# Minibinder variants against a DnaA C-terminal domain-containing protein

The target was the chromosomal replication initiator DnaA C-terminal domain-containing protein.

Target sequence: MLNPYDEQQRLDVMLSCCFKAVQAHFSHIAVRDIIAPPHDLFDAALARQVAIYIFHVEFGVPRRRIVKMQARQRTSISFAIAKIDERLGCPVFAKAYARMAAKAKDIFMQQLRKAAA

Starting binder sequence: MSRKEEKRKSARAIIKLLEEAQKRVGEEMKKHGIKVEELEKPGFDNSESYKHLEPVIDEYGKKVKKHGFDKKFLMDMVKFMHKLAEEAQ

Predicted starting complex, target first:
């Protein structure tokens, strides 16, 4: 499935890994609700903000590219990044974030190895 | 060559580059007494320790660019791979 010469496919897989990693931490929320949170499900909205932050900060994807990829969703990418930056000031949250970011990279690495087999 | 085989060849090339980069970075870390915990610290990319790793990161950054990745992704993945190796001990 992963073709590293196809930039859009690479980005789609990376973003999927971010959502899956965050869902593993917010395990009571379906991944669909993290991708597109219902209006008043605040935990899902937070989980989505974390996934977007990982995609931007850990995978190095520019904000403008994320905006284009998420154009169908009502999410301010800049707002999401600012909210998570603020939350990272809390040591408990920062530790949870580090686990989710590590998980996202691990899932992506597993996808690469699966494609190589 | 089939589409499935092309995907395998491309993925194997990237994995080889990441593993080579991990090994080369690990060698520099051992040579200069850089611990895995330092990789996780904020501001590491501005540290004296990072400067010892920078030539390797630049070299492999160019190689992964041919596959649609950048130097930041390379460094993040290498840091992650070293963390996984430490935790497996």
């Amino acid at each position: 499935m992963l073709n590293p010469y196809d930039e859009q496919q690479r980005l789609d897989v990376m973003l999927s890994c971010c959502f899956k990693a965050v869902q593993a931490h917010f395990s009571h929320i379906a991944v669909r609700d993290i991708i597109a949170p219902p209006h008043d499900l605040f935990d899902a909205a937070l989980a989505r903000q974390v996934a977007i932050y990982i995609f931007h900060v850990e995978f190095g994807v520019p904000r403008r590219r994320i905006v284009k990829m998420q154009a169908r969703q009502r999410t301010s990418i800049s707002f999401a990044i600012a909210k998570i930056d603020e939350r990272l000031g809390c040591p408990v949250f920062a530790k949870a974030y580090a686990r989710m970011a590590a998980k996202a990279k691990d899932i992506f690495m597993q996808q690469l190895r699966k494609a190589a087999a | 060559m089939s589409r499935k085989e092309e995907k395998r060849k491309s993925a194997r090339a990237i994995i080889k580059l990441l593993e080579e980069a991990q090994k080369r970075v690990g060698e520099e870390m051992k040579k200069h007494g850089i611990k895995v915990e330092e990789l996780e610290k904020p501001g590491f990319d501005n540290s004296e320790s990072y400067k010892h790793l920078e030539p390797v990161i630049d070299e492999y950054g160019k190689k992964v660019k041919k596959h649609g990745f950048d130097k930041k992704f390379l460094m993040d993945m290498v840091k992650f791979m070293h963390k996984l190796a430490e935790e497996a001990q």

All structures and binding outcomes here were predicted by computation, and none was measured.

## F73I

Swapping the binder's Phe73, in helix 4, for isoleucine was predicted to be damaging. Neither the start nor this variant could be placed reliably on the target, so no contact explained the cost of losing the aromatic ring.

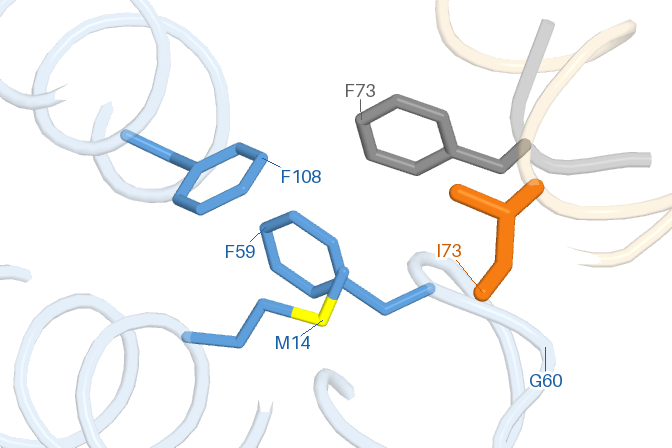
F73I, with the old side chain in gray, the new one in orange, and target residues Met14, Phe59, Gly60 and Phe108 in blue. Only one of the repeated predictions is pictured each time, with dashes for its possible hydrogen bonds; the text follows the consensus of the predictions, so the two can differ.

## L18A

Predicted affinity decreased when Leu18, in the binder's helix 1, was shortened to alanine. The binding geometry remained uncertain, leaving the cause open.

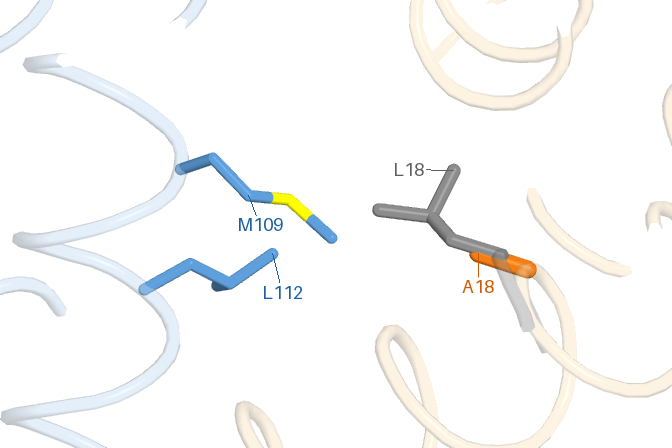
L18A with target residues Met109 and Leu112.

## I15Y

With tyrosine replacing Ile15 in helix 1, the binder was predicted to bind more weakly than the start. The side chain became larger and more polar, but there was no dependable interface in which to judge its fit.

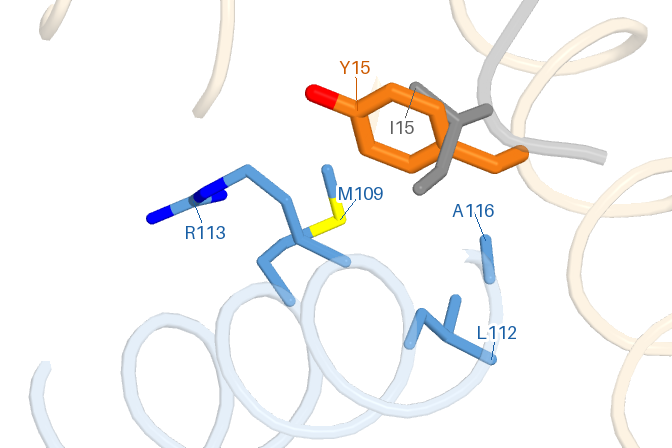
I15Y with Met109, Leu112, Arg113 and Ala116 of the target.

## M77P

Proline in place of the binder's Met77 lowered predicted affinity. No contacts could be trusted, although proline generally disrupts backbone hydrogen bonding and may have suited helix 4 poorly.

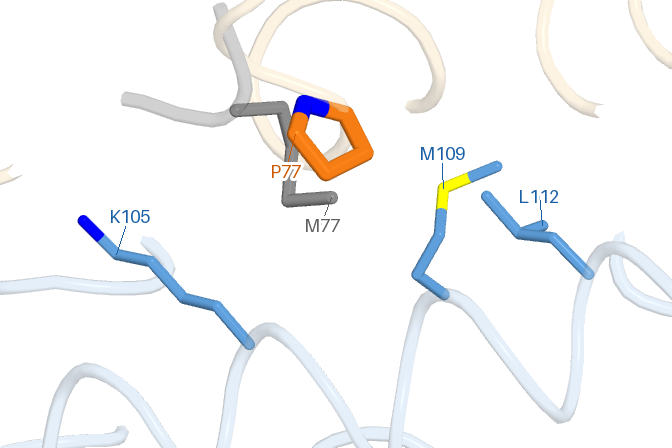
M77P with target residues Lys105, Met109 and Leu112.

## M77A

The M77A variant was also expected to be a weaker binder, again without a reliable placement. Because alanine suits helices, the loss of methionine's long nonpolar side chain seemed a likelier common cause than helix disruption alone.

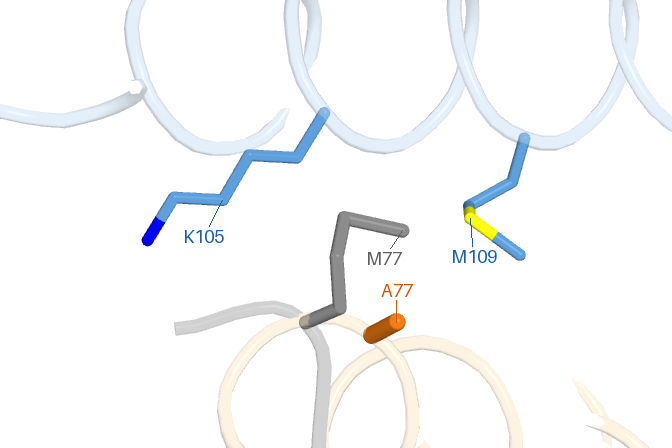
M77A with the target's Lys105 and Met109.

## M77E

Glutamate at binder position 77 was predicted to be damaging too. The complex stayed poorly defined, but length alone apparently could not substitute for methionine's hydrophobic character. The start remained the current lead.

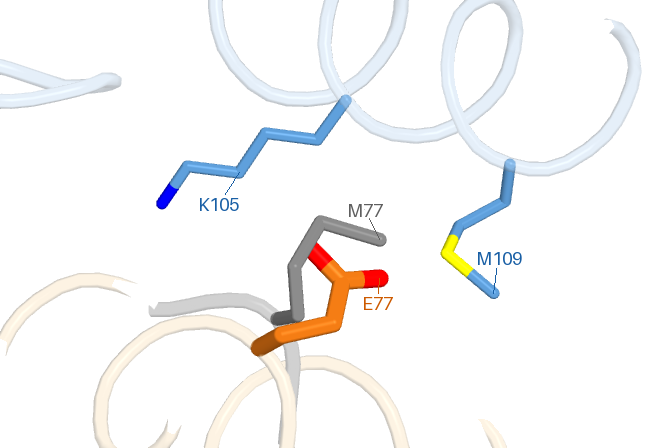
M77E with target residues Lys105 and Met109.

## K7G

Replacing Lys7 with glycine in the binder's helix 1 increased predicted affinity. The binder now took up a defined position, with Gly7 just grazing the target's Leu2, Asn3, Pro4 and Ala115. Such faint contacts suggested that the benefit came from removing an unfavorable lysine near the target's N-terminus. This variant became the current lead.

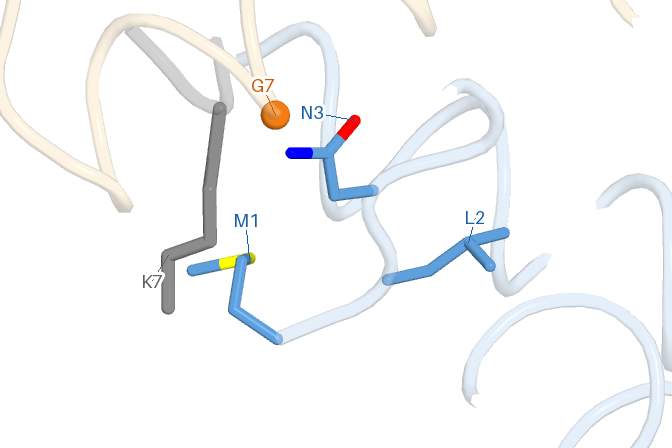
K7G with Met1, Leu2 and Asn3 of the target.

## A11I

Added to K7G, the helix 1 swap A11I was predicted to be severely damaging. The binder's Ala11 had nestled against the target's Leu112, Ala115 and Ala116, whereas with isoleucine the defined placement disappeared. A branched side chain was probably too bulky where the two helices met, and alanine was retained.

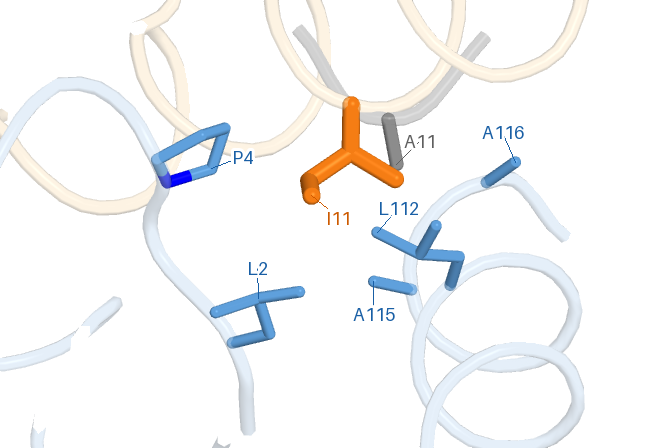
A11I with target residues Leu2, Pro4, Leu112, Ala115 and Ala116.

## L84K

The L84K variant, altered in helix 4, was predicted to bind more tightly. The binder's Leu84 had made no consistent target contact, while lysine came just within reach of the target's Asp106. Placing a positive charge near that carboxylate plausibly helped. L84K joined K7G in the current lead.

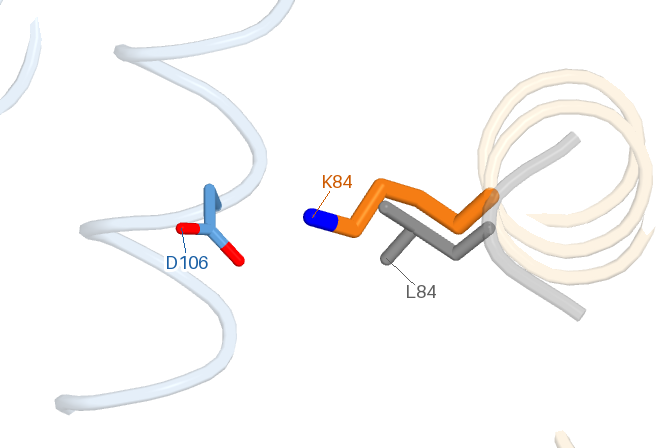
L84K with the target's Asp106.

## A11I on K7G+L84K

When A11I was repeated on the current lead, predicted affinity was again far lower. The binder's Ile11 still rested on the target's Leu112 and Ala115 but, unlike alanine, missed Ala116. Binder Arg8 lost its contact with target Ala116 and its hydrogen bond to the Ala117 backbone, while binder Glu6 left target Tyr5 and approached the like-charged Asp6.

The extra bulk seemed to displace helix 1, outweighing a new contact between binder Met81 and target Met109. The swap was dropped.

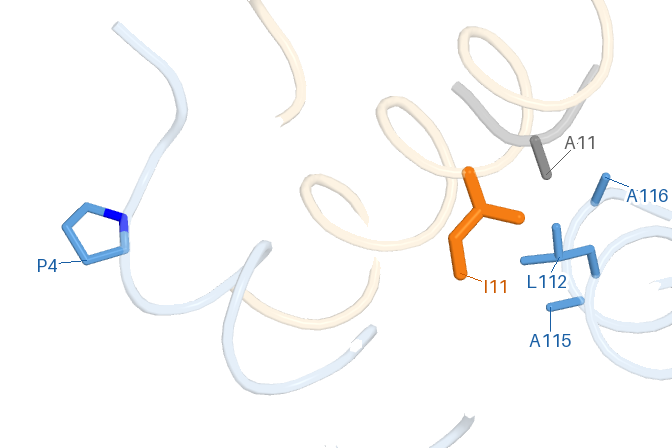
A11I with Pro4, Leu112, Ala115 and Ala116 of the target.

## G7E

Glutamate in place of the binder's Gly7 was predicted to be tolerated, with little net change. It lay against the target's Asn3 and hydrogen-bonded to Gln9, where glycine had made only glancing contacts. However, binder Glu6 and Ser10 came off target Tyr5, and the binder's Gly68 backbone lost its hydrogen bond to target Arg10.

Gains and losses may have cancelled. Since glutamate was accommodated, lysine's earlier drawback was perhaps charge more than size. Gly7 stayed.

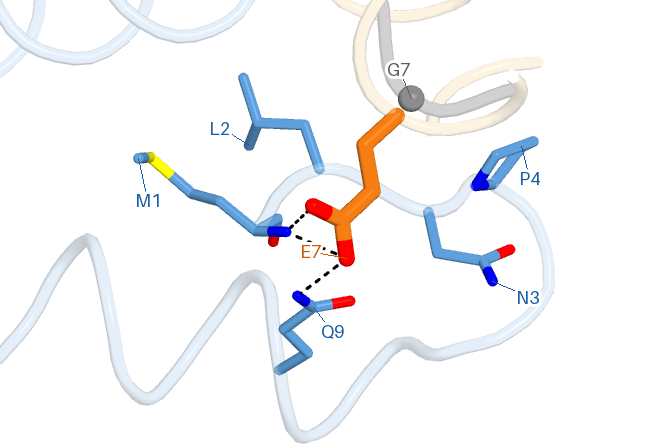
G7E with target residues Met1, Leu2, Asn3, Pro4 and Gln9.

## D70S

Serine at Asp70, in the binder's loop before helix 4, increased predicted affinity greatly. Aspartate had only brushed the target's Gly60, and serine brushed both Phe59 and Gly60, while binder Lys72 newly settled against Gly60.

These modest changes did not fully explain so large an effect. Removing a negative charge in the region of the target's Glu58 may have contributed. The current lead became K7G+D70S+L84K.

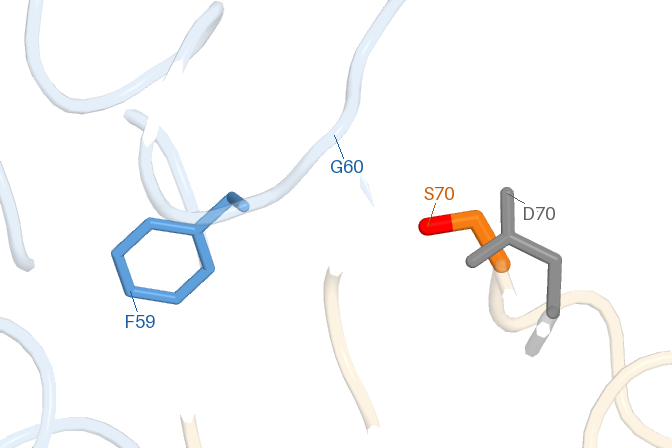
D70S with the target's Phe59 and Gly60.

## R12Y

The helix 1 variant R12Y was expected to be a weaker binder. The binder's Arg12 had lain against the target's Ala116 and hydrogen-bonded to its backbone, but tyrosine scarcely reached that residue. Arginine, a flexible, positively charged donor, probably better suited the exposed carbonyls at the end of the target helix, and it was kept.

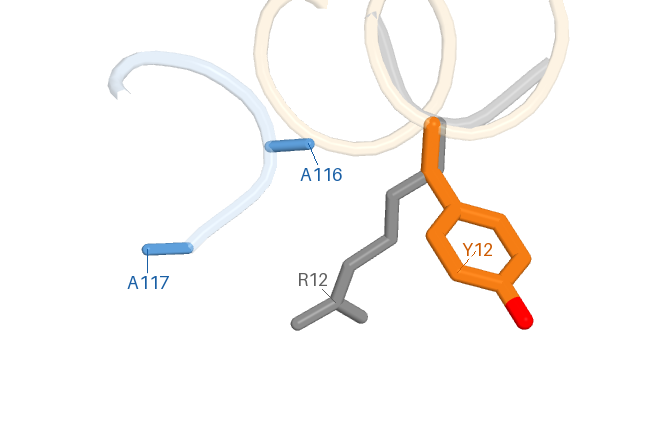
R12Y with target residues Ala116 and Ala117.

## S10A

Swapping the binder's Ser10 for alanine in helix 1 left predicted affinity essentially unchanged. Both side chains sat against the target's Pro4 and Tyr5, suggesting that the hydroxyl was dispensable, although binder Ile14 lost contact with target Leu112. The current lead kept serine.

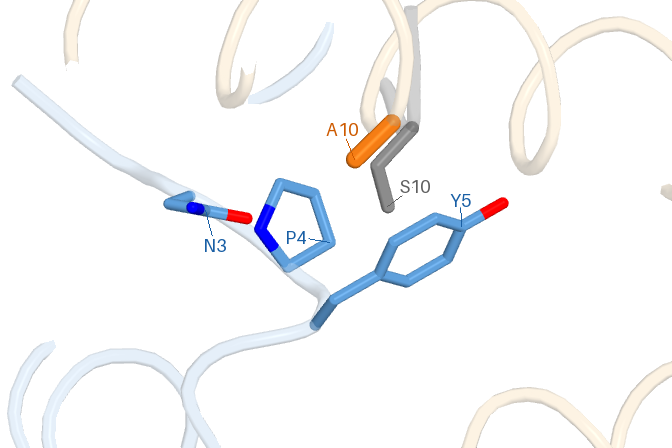
S10A with Asn3, Pro4 and Tyr5 of the target.

## M77D

With aspartate at binder position 77, predicted affinity was lower. Methionine had packed against the target's Lys105 and Met109, whereas aspartate only skimmed Met109. The binder also lost the Gly68 hydrogen bond to target Arg10 and the Phe69 contact with target Pro4.

Binder Ile14 gained contact with Pro4, and binder Lys72 traded target Gly60 for packing and a salt bridge with Glu58, but these did not compensate. Like the three earlier swaps here, this one pointed to a need for a long nonpolar side chain, and it was set aside.

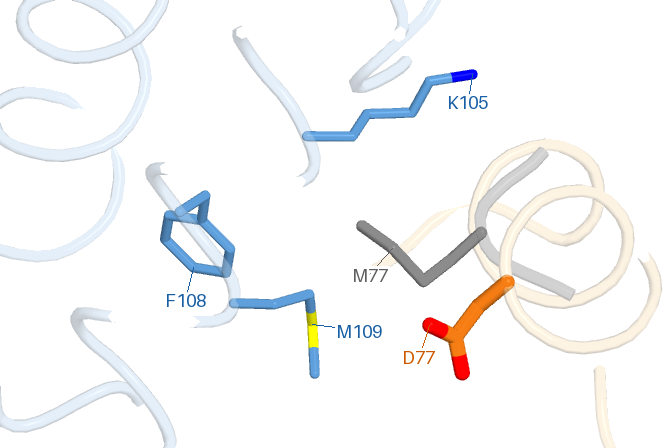
M77D with target residues Lys105, Phe108 and Met109.

## D76W

Tryptophan replacing Asp76 in the binder's helix 4 was predicted to be strongly damaging. Aspartate had sat close to the like-charged target Glu58. Tryptophan hydrogen-bonded to that residue and pressed against it, Phe59 and Lys105.

Elsewhere, binder Ser10 and Ile14 gained contacts with target Asn3 and Pro4, but binder Leu18 and Lys72 parted from target Met109 and Gly60, respectively. The large ring may have shifted the binder into a poorer overall fit despite its own contacts. It was not carried forward.

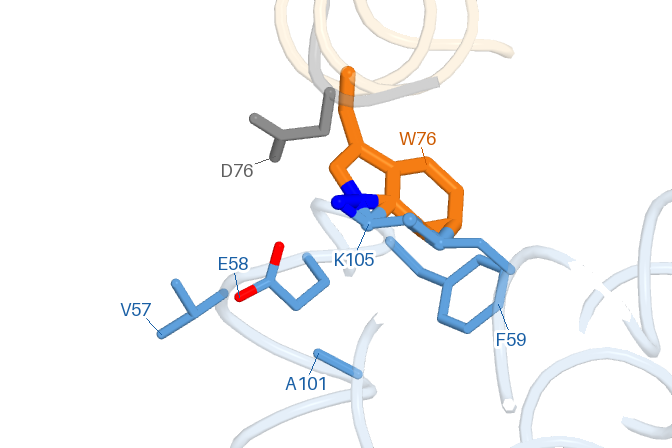
D76W with the target's Val57, Glu58, Phe59, Ala101 and Lys105.

## D76S

Serine at the same binder position was predicted to be advantageous. In place of aspartate's like-charge pairing, it packed against the target's Glu58 and hydrogen-bonded to that residue's backbone and side chain, as well as to target Lys105.

Binder Leu18 again lost target Met109, so that loss alone was unlikely to explain the tryptophan result. A small, neutral, polar residue apparently relieved repulsion without crowding the interface. The swap was kept.

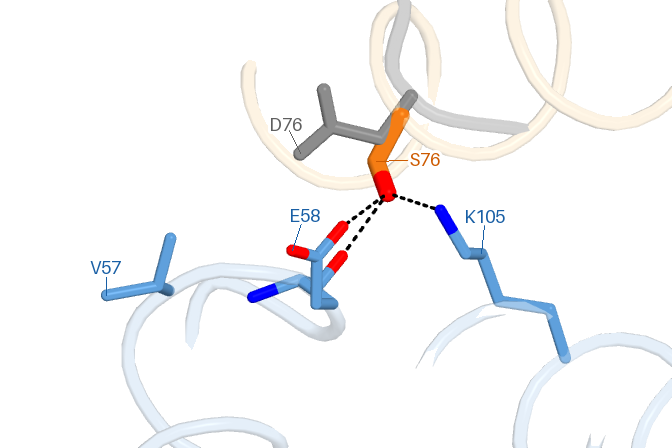
D76S with target residues Val57, Glu58 and Lys105.

## K7G+D70S+D76S+L84K

This combination ranked highest overall. It had a confidently modelled interface and was predicted to bind far more tightly than the start.

Final binder sequence: MSRKEEGRKSARAIIKLLEEAQKRVGEEMKKHGIKVEELEKPGFDNSESYKHLEPVIDEYGKKVKKHGFSKKFLMSMVKFMHKKAEEAQ

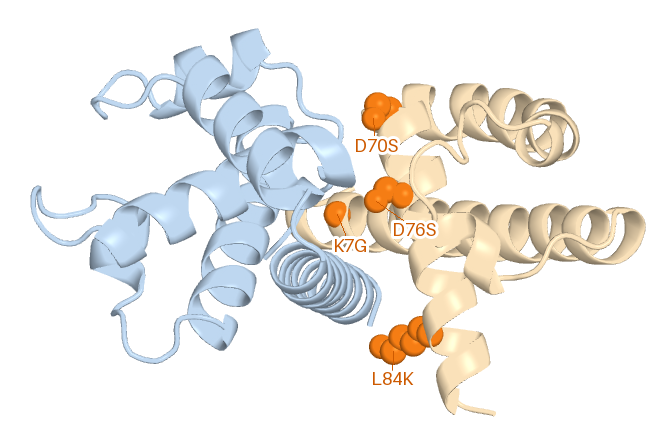
The whole final complex, with the target in pale blue, the binder in pale orange, and the side chains that differ from the start as orange spheres.

## What the predictions favored

Along binder helix 1, the predictions favored a small residue at position 11, close against the target's Pro4, Leu112, Ala115 and Ala116. Nonpolar Ile14 and Ile15 covered target Leu112, while Arg8 and Arg12 hydrogen-bonded to the target's C-terminal backbone. Position 10 accepted serine or alanine, and position 7 glycine or glutamate.

Binder helix 4 and the preceding loop supplied larger hydrophobic groups. Phe69 and Phe73 met target Met14 and Phe108, and Met77 and Phe80 lay along the target helix around Lys105. Nearby, the predictions favored small neutral serines at binder positions 70 and 76, facing target Glu58 to Gly60, and lysine at 84, which formed a salt bridge with target Asp106 in the final model.

The predictions argued against bulk at binder positions 11 and 76, aspartate at 70 and 76, lysine at 7, and giving up Arg12 or Met77. They also supported keeping Ile15, Leu18 and Phe73, though each was swapped only once, before the binder had a reliable placement.